# Designing a minibinder against an SgcJ/EcaC family oxidoreductase

The target is an SgcJ/EcaC family oxidoreductase from Actinomycetes, or possibly one domain of it.

Target sequence: MTDQIEQLVADAVEVQADVDALMALHTADTVIVNVAGRRLLGRESFREAMAAAMATPLADVRTDVEIDDVTRPGPDVAIVSCTKRIYASGSDSPESEAFLTYVVVDEGGQWRIALAQTTPQANG

Starting binder sequence: MKLINEFFSLISKEEFRAFIKLLIDFVINDWSKAKNDEEKRKVVKKFIEKVIDLFKKLGNKNPKKIKKLLESMTLDEWEILADIQLQ

Here is the predicted structure of the unmutated complex.
């Protein structure tokens, strides 16, 4: 149960450069908000943006996600509060750190990402 | 897309790392706050100057070519760069 939710987050990190595999982890109406406030509505809009980014050497930027908390507002819904870090290729310290909030839903026995929102951390 | 890949083909690993660090700060503090294409072009112009100054300090041998490439990129290409780590 919580293991499935944690596995979903780990899978998203593992397949982040495989556009089709990544999209399979999202609901059709998923919402993505990046750290700059750009909002992508729907899995196909997200697919287009990721395909463009993955066609450049920016694909070599590595992302790490740490789960800080999981809450359950309902039996088929979880909010996953994460810390997201990015690394340039060959770096052992993160270039950036931000909060990543997921809303994940159970779609017929398969957990999927309904929202992924990255927010800059307050200075401190 | 073609200009983005050409740019990255001309820079070293050290320059790439420095660029990523500058890009993240730029996206959060400047790009995200630009209200229209005119303001986006203004913040991009300033950002390019910062990148070229840094690359010169790192010993880049052809900063004029790098500058021309970055100046030739469209706002759509800059949007791709702005989406890098969030997707």
């Amino acid at each position: 149960m919580t293991d499935q939710i944690e596995q979903l987050v780990a899978d998203a990190v593992e397949v982040q450069a495989d556009v089709d595999a990544l999209m399979a982890l999202h609901t059709a109406d998923t919402v993505i908000v990046n750290v700059a406030g750009r909002r992508l509505l729907g899995r196909e809009s997200f697919r287009e943006a990721m395909a463009a980014a993955m066609a450049t050497p920016l694909a070599d930027v590595r992302t790490d996600v740490e789960i800080d908390d999981v809450t359950r507002p309902g039996p088929d819904v979880a909010i996953v509060s994460c810390t997201k870090r990015i690394y340039a290729s060959g770096s052992d310290s993160p270039e950036s750190e931000a909060f990543l909030t997921y809303v994940v839903v159970d779609e017929g026995g398969q957990w999927r990402i309904a929202l992924a929102q990255t927010t800059p951390q307050a200075n401190g | 897309m073609k200009l983005i890949n050409e740019f990255f083909s001309l820079i070293s690993k050290e320059e790439f790392r420095a660029f990523i660090k500058l890009l993240i700060d730029f996206v959060i503090n400047d790009w995200s706050k630009a209200k229209n294409d005119e303001e986006k072009r203004k913040v991009v112009k300033k950002f390019i100057e910062k990148v070229i100054d840094l690359f010169k300090k790192l010993g880049n041998k052809n900063p004029k070519k790098i500058k021309k490439l970055l100046e030739s990129m469209t706002l759509d290409e800059w949007e791709i760069l702005a989406d890098i780590q969030l997707q």

However plausible they look, all structures and binding effects described here are computed predictions, not measurements.

## Step 1: Positions 24 and 85

We mutate the binder's isoleucine 24 to leucine and glutamine 85 to aspartate. The pair is predicted to be strongly advantageous, and both are carried forward.

Leu24, in helix 2, keeps isoleucine's contacts with target Ile86, Glu95 and Ser96. In the binder's C-terminal tail, Asp85 retains glutamine's backbone hydrogen bond to target Lys84, adds a salt bridge to it and hydrogen-bonds to the Val35 backbone. This pairing of opposite charges plausibly explains the gain, although neither mutation is tested alone.

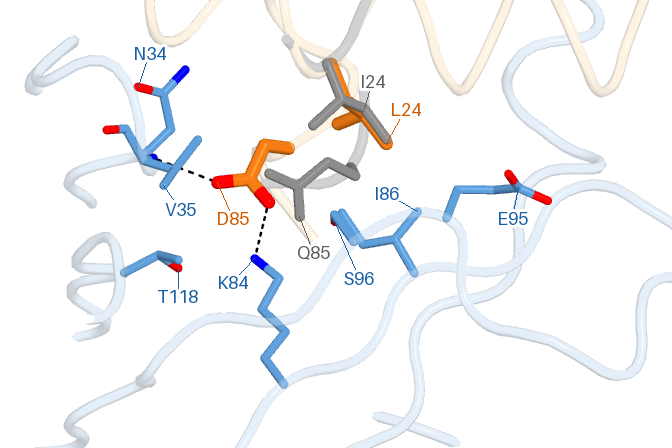
Glutamine 85 to aspartate and isoleucine 24 to leucine, with old side chains gray, new ones orange and target residues, including Val35, Lys84 and Ile86, blue. The close-ups each come from a single predicted structure, whose polar contacts are dashed; the text follows the consensus of the predictions, so the two can differ.

## Step 2: Positions 21 and 82

Changing lysine 21 to tyrosine and alanine 82 to asparagine comes out behind the best design so far in the prediction.

In helix 2, Tyr21 rests against target Glu95, which lysine only grazed, but removes a positive charge near that acid. Position 82, in helix 5, stays marginal to target Asn34. Binder Asp85 also loses its backbone hydrogen bond to Lys84, which may contribute. Neither mutation is kept.

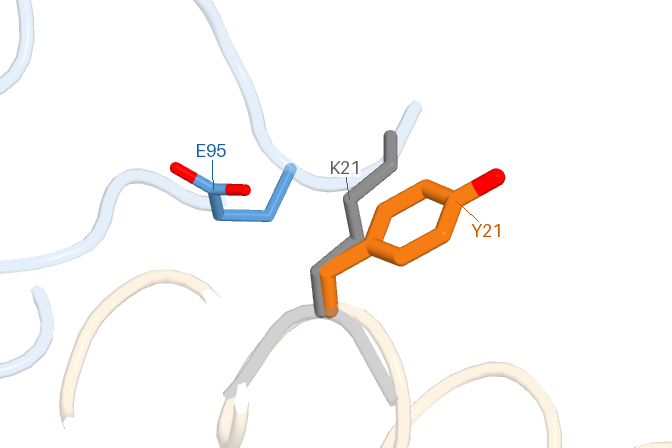
Lysine 21 to tyrosine, beside target Glu95.

## Step 3: Positions 4, 32 and 85

Next come isoleucine 4 to leucine, serine 32 to glutamine and aspartate 85 to arginine. Together they are predicted to be severely damaging and are discarded.

Arg85 gives up the salt bridge to target Lys84 and turns toward Gln16, Met50 and Val61, perhaps because like charges repel. In helix 1, Leu4 loosens its contact with target Thr56, while Gln32 in helix 2 still meets Ala36.

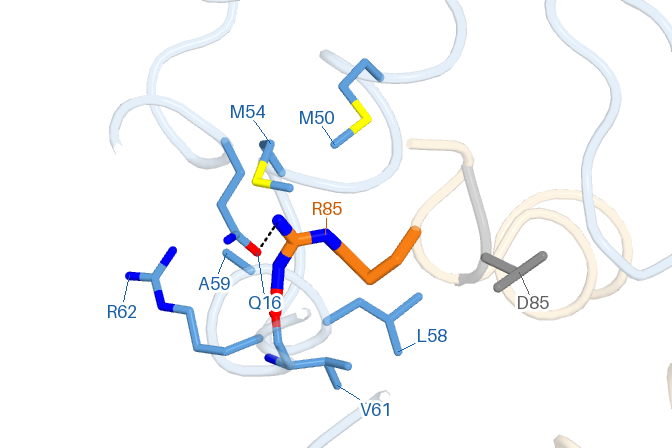
Aspartate 85 to arginine, with target Gln16, Met50, Met54 and Val61.

## Step 4: Positions 1, 5 and 85

Methionine 1 to serine, asparagine 5 to leucine and aspartate 85 to tyrosine are predicted to be tolerated together, so the best design so far stands.

At the N-terminus, Ser1 abandons target Ala52 and Ala55, and Leu5 trades a hydrogen bond to the Ala55 backbone for contact with Thr56. Tyr85 loses the salt bridge but lies against target Val35, Ile86 and Ala98, hydrogen-bonding to Ser96 and the Glu97 backbone. A ring with a polar tip may offer another way to fill this site.

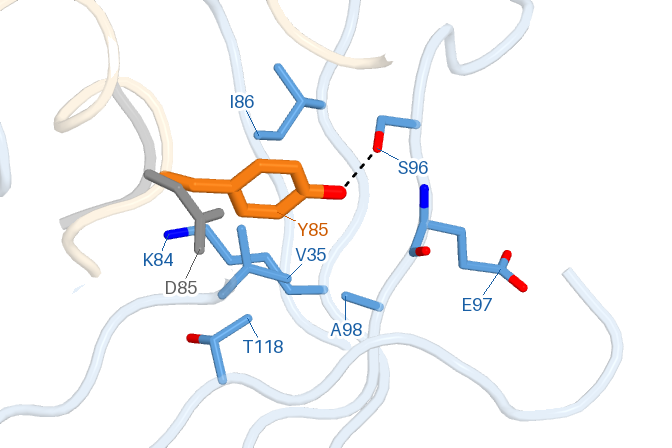
Aspartate 85 to tyrosine, among target Val35, Ile86, Ser96, Glu97 and Ala98.

## Step 5: Positions 81 and 83

In helix 5, we change leucine 81 to aspartate and aspartate 83 to glycine. The variant comes out far behind in the prediction and is dropped.

It cannot be placed reliably on the target, so only the old contacts guide us. Asp83 formed a salt bridge with target Arg38, and Leu81 brushed Leu58. Glycine cannot make that bridge, and both replacements may weaken the helix.

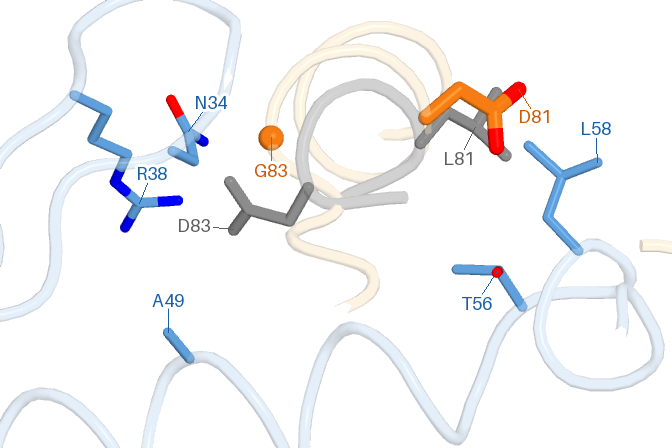
Aspartate 83 to glycine and leucine 81 to aspartate, with target Asn34, Arg38 and Leu58.

## Step 6: Positions 82 and 83

Alanine 82 to arginine with aspartate 83 to glutamate is predicted to be highly damaging, and neither is kept.

Glu83 preserves the salt bridge to target Arg38. Arg82 gains a backbone hydrogen bond to Asn34, but brings positive charge close to Arg38, and binder Asp85 loses its backbone bond to Lys84. Repulsion is a reasonable suspect, though the longer acid may also disturb the fit.

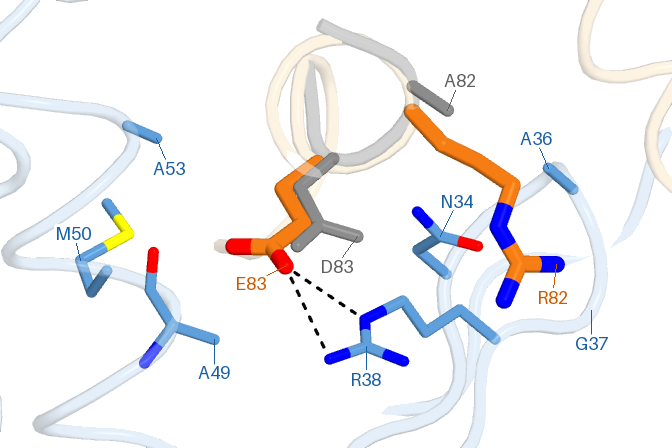
Aspartate 83 to glutamate and alanine 82 to arginine, near target Asn34, Ala36 and Arg38.

## Step 7: Positions 16 and 27

In helix 2, phenylalanine 16 to tyrosine and valine 27 to leucine are predicted to be tolerated, without displacing the best design so far.

Tyr16 keeps the ring contact with target Pro57 and adds a hydrogen bond to its backbone. Leu27, like valine, only skims Ala36. An extra hydrogen bond need not pay, since its partners must give up bonds to water.

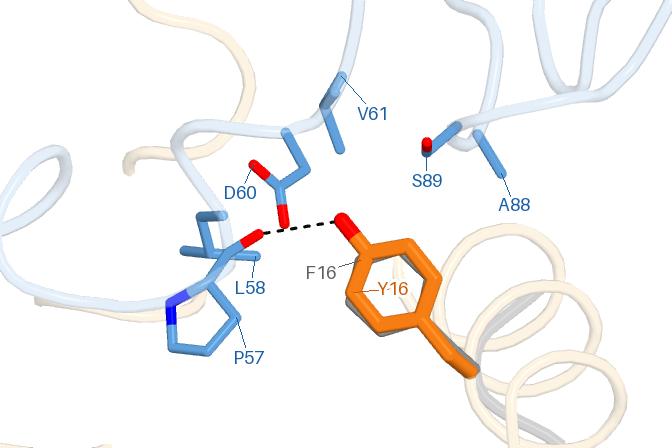
Phenylalanine 16 to tyrosine, beside target Pro57 and Leu58.

## Step 8: Positions 21 and 32

With lysine 21 to arginine and serine 32 to aspartate, the binder comes out far behind in the prediction. Both are dropped.

No dependable bound arrangement emerges. Previously, Lys21 grazed target Glu95 and Ser32 sat against Ala36. Arginine conserves the charge, whereas aspartate puts a new one beside a nonpolar residue, making it the likelier, though unproven, cause.

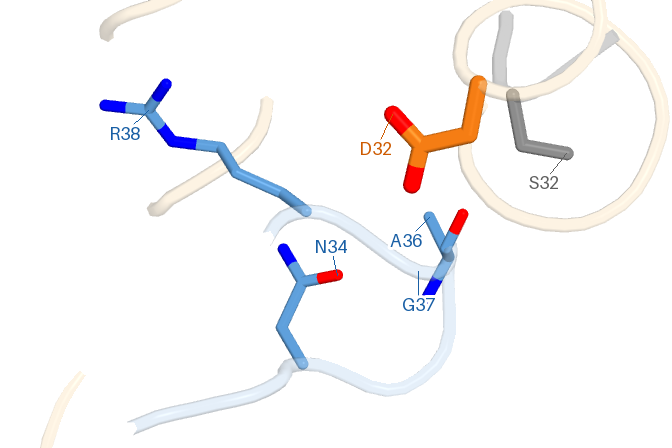
Serine 32 to aspartate, laid onto the earlier design's pose near target Ala36 and Arg38.

## Step 9: Positions 85 and 87

Changing aspartate 85 to tyrosine and glutamine 87 to tyrosine comes out about level in the prediction, and is not adopted.

Tyr85 again replaces the salt bridge with ring contacts and a hydrogen bond to target Ser96. The terminal Tyr87 leaves target Gln16 and Met50 for Leu22, Ile32 and Phe46, and hydrogen-bonds to His26. These new contacts may simply offset those surrendered.

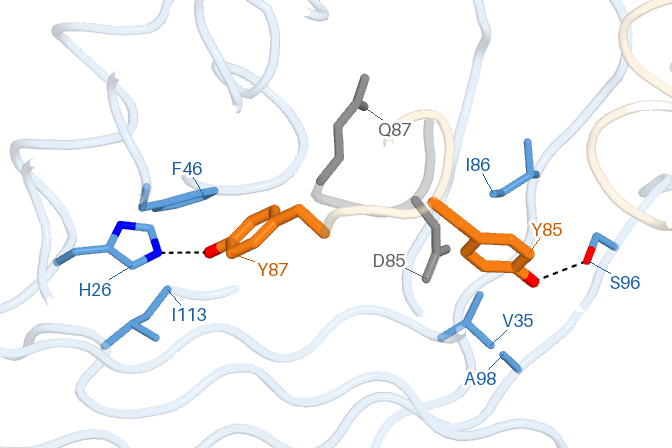
Glutamine 87 to tyrosine and aspartate 85 to tyrosine, with target His26, Phe46, Ile86 and Ser96.

## Step 10: Positions 17 and 24

Arginine 17 to threonine and leucine 24 to histidine, both in helix 2, are predicted to be damaging and are left behind.

Thr17 still touches target Ala88. His24 hydrogen-bonds to Ser96 but loses leucine's contacts with Ile86 and Glu95, and the salt bridge from binder Asp85 disappears. A polar ring seems a poor substitute for leucine against target Ile86.

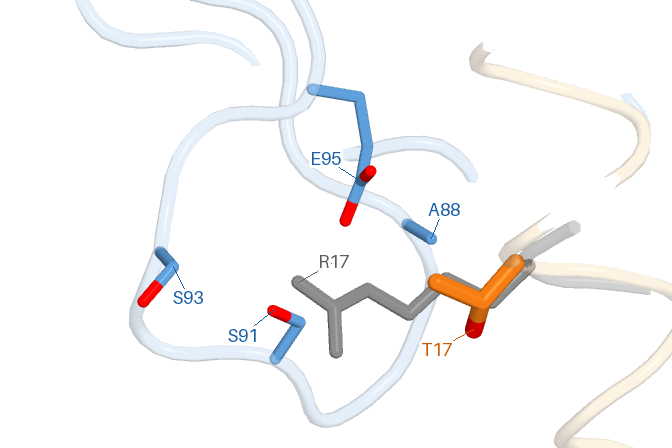
Arginine 17 to threonine, with target Ala88, Ser91 and Glu95.

## Step 11: Positions 79, 84 and 86

We mutate glutamate 79 to glutamine, isoleucine 84 to valine and leucine 86 to asparagine. This comes out ahead in the prediction, and all three join the best design so far.

Gln79, in helix 5, stays against target Arg38 without its salt bridge. In the tail, Val84 keeps the nonpolar contacts with target Leu58 and Val61, while Asn86 exchanges Leu40 and Ala49 for Met50. A less bulky tail may settle more easily, but the contacts do not clearly explain the gain.

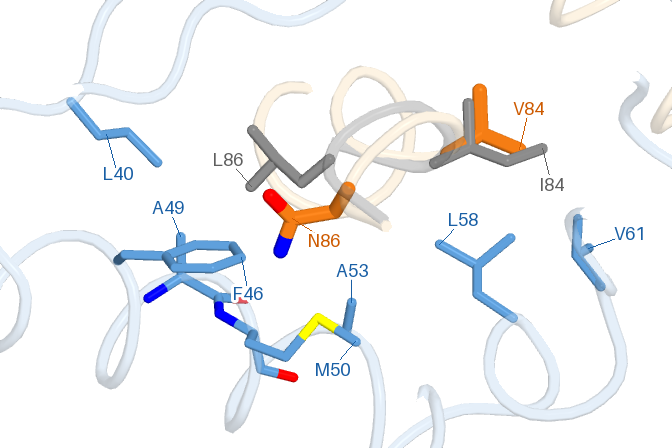
Leucine 86 to asparagine and isoleucine 84 to valine, with target Leu40, Met50, Leu58 and Val61.

## Step 12: Positions 9 and 32

The prediction treats serine 9 to alanine and serine 32 to glycine as tolerated; neither is adopted.

Position 9, in helix 1, has no lasting target contact either way. Gly32 gives up most of serine's contact with target Ala36, suggesting that this contact contributes little.

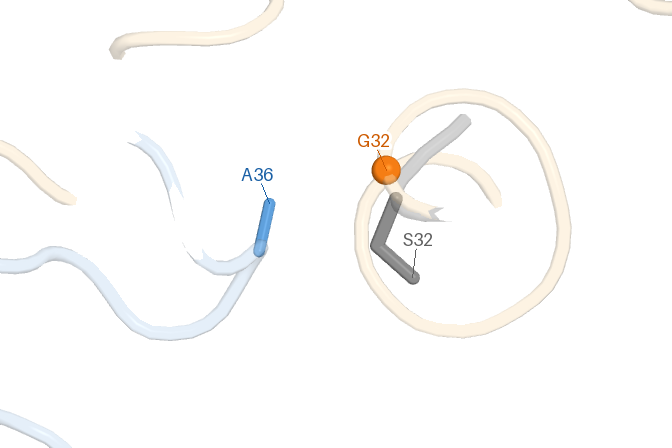
Serine 32 to glycine, next to target Ala36.

## Step 13: Positions 24, 85 and 86

Leucine 24 to tyrosine, aspartate 85 to alanine and asparagine 86 to isoleucine are together predicted to be damaging, and are discarded.

Ala85 can form neither the salt bridge to target Lys84 nor the side-chain hydrogen bond to the Val35 backbone. Tyr24 exchanges Glu95 for Val35, and binder Ile28 loses target Pro120. The binder's new Ile86 reaches target Leu40 and Phe46, apparently without compensating.

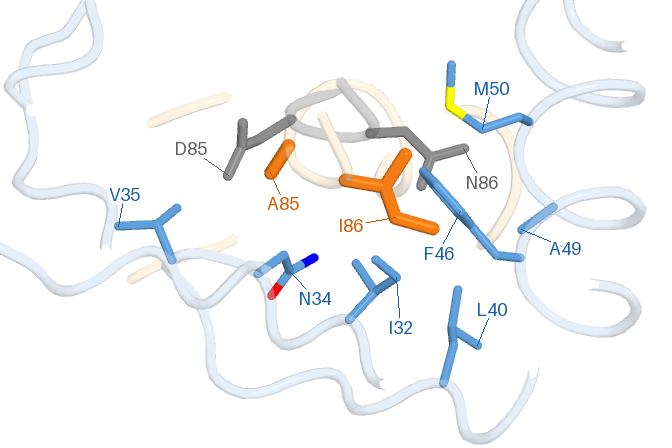
Asparagine 86 to isoleucine and aspartate 85 to alanine, with target Val35, Leu40, Phe46 and Met50.

## Step 14: Positions 8, 24 and 85

Now we change phenylalanine 8 to asparagine, leucine 24 to phenylalanine and aspartate 85 to glycine. The set comes out far behind in the prediction and is dropped.

Asn8, in helix 1, loses the ring's nonpolar contact with target Pro57. Phe24 shifts from Glu95 toward Val35, and Gly85 forfeits aspartate's polar bonds. With several sites altered, no single mutation can take the blame.

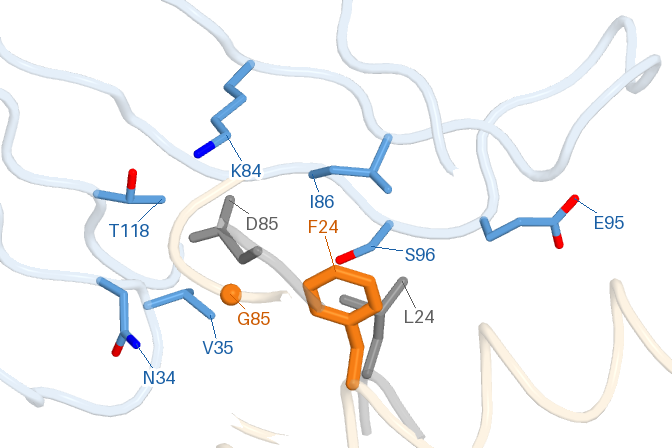
Aspartate 85 to glycine and leucine 24 to phenylalanine, with target Val35, Lys84, Ile86 and Glu95.

## Step 15: Positions 8, 85 and 86

Combining phenylalanine 8 to methionine, aspartate 85 to threonine and asparagine 86 to tryptophan is predicted to be very damaging. None is kept.

Met8 still meets target Pro57, but Thr85 leaves Lys84 and Val35 for Thr63. Trp86 spreads from Met50 across Asn34, Arg38 and Leu40. Its bulk may displace the tail, so broader contact need not mean a better fit.

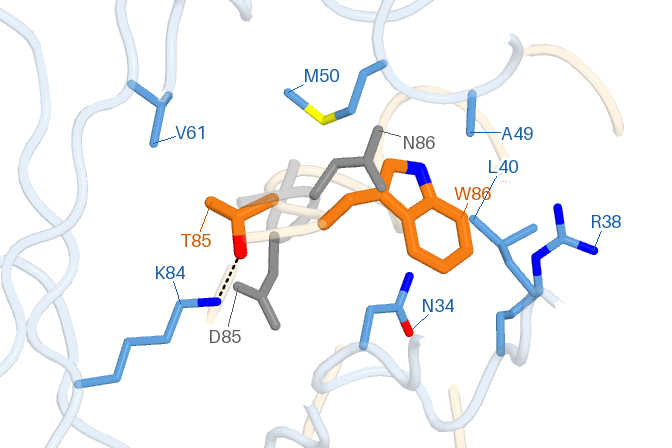
Asparagine 86 to tryptophan and aspartate 85 to threonine, with target Arg38, Leu40, Met50 and Lys84.

## Step 16: Positions 5, 28 and 81

Asparagine 5 to valine, isoleucine 28 to valine and leucine 81 to tryptophan leave the binder far behind in the prediction, and are not retained.

Val5 cannot hydrogen-bond to the target's Ala55 backbone, although that loss is tolerated in step 4. In helix 2, the shorter Val28 keeps Val35 but misses Pro120. Trp81 leans on target Leu58 while binder Val84 loses it, which may indicate crowding.

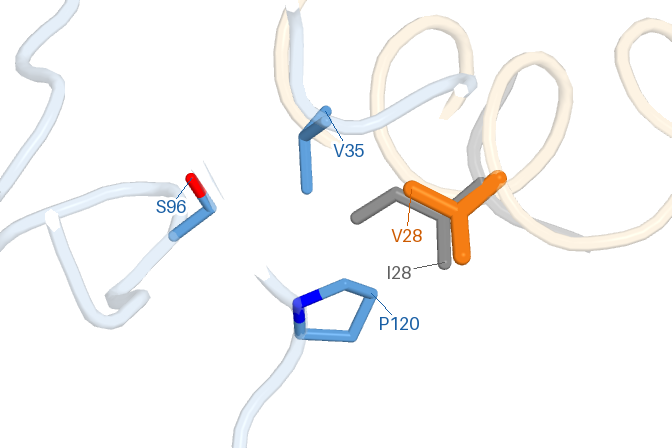
Isoleucine 28 to valine, near target Val35 and Pro120.

## Step 17: Positions 84 and 87

Valine 84 to isoleucine with glutamine 87 to histidine is predicted to be damaging, so the best design so far stands.

Ile84 touches the same target residues, Leu58 and Val61, and His87 remains as loosely engaged as glutamine. The hydrogen bond to target Asn34 passes from binder Asp83 to Asn86. These small shifts offer no clear explanation.

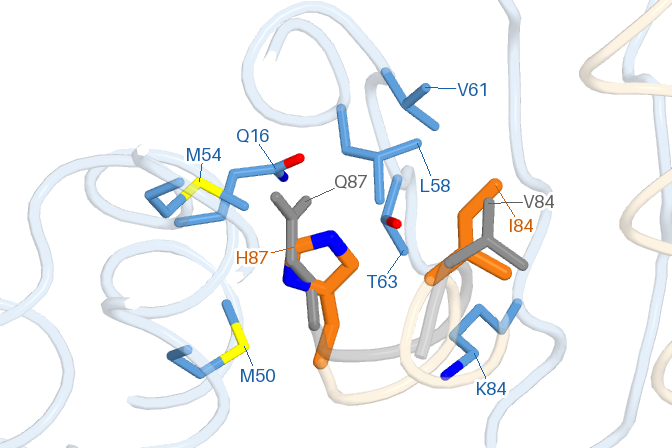
Glutamine 87 to histidine and valine 84 to isoleucine, with target Gln16, Met50, Leu58 and Val61.

## Step 18: Positions 13 and 85

Lysine 13 to asparagine and aspartate 85 to leucine come out behind in the prediction, and neither is kept.

Lys13, in helix 2, only brushed target Ser89, and asparagine makes no lasting contact. Leu85 stays against Asn34 and Val35 but loses the salt bridge and hydrogen bond. Unlike tyrosine, it offers no polar bonds in exchange, which probably matters more.

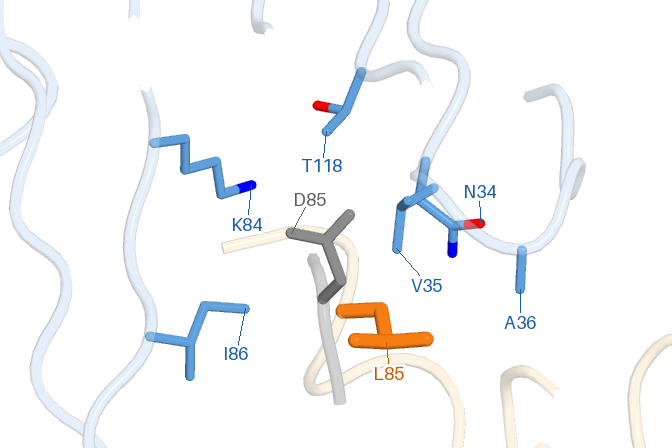
Aspartate 85 to leucine, with target Asn34, Val35, Lys84 and Ile86.

## The resulting design

The best design overall comes from step 11 and carries Leu24, Gln79, Val84, Asp85 and Asn86. It comes out far ahead of the start in the prediction, with a confidently modelled interface.

Final binder sequence: MKLINEFFSLISKEEFRAFIKLLLDFVINDWSKAKNDEEKRKVVKKFIEKVIDLFKKLGNKNPKKIKKLLESMTLDEWQILADVDNQ

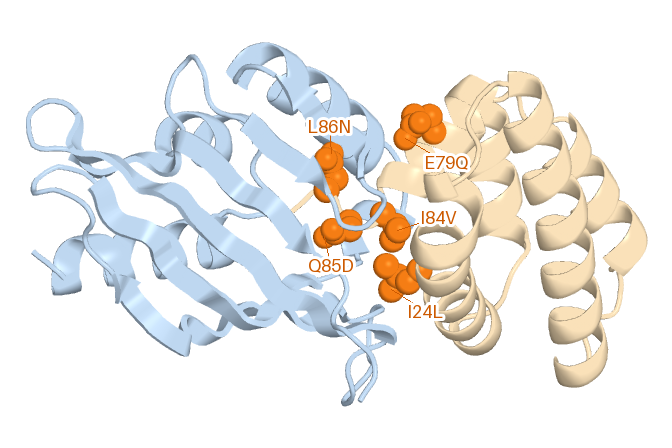
The whole final complex, with the target pale blue, the binder pale orange and side chains that differ from the start as orange spheres.

## What the target wants from a binder

The predictions favor a binder whose helix 5 and tail supply well-placed acids: Asp83 for target Arg38 and Asn34, and Asp85 for Lys84 and the Val35 backbone. Tyrosine is a tolerated alternative at 85, and position 79 need not be charged.

Around these, they favor nonpolar side chains of matching size: Phe8 and an aromatic residue at 16 against target Pro57, Leu24 against Ile86, Ile28 against Val35 and Pro120, and Val84 against Leu58 and Val61. Modest, polar asparagine suits binder position 86, and serine or glycine suits 32.

The predictions discourage positive charge near target Arg38 or Lys84, rings at binder position 24, tryptophan at 81 or 86, aspartate at 32, and side chains at 85 that abandon aspartate's polar bonds without a suitable replacement. Because the mutations are tested in combination, each preference remains an inference.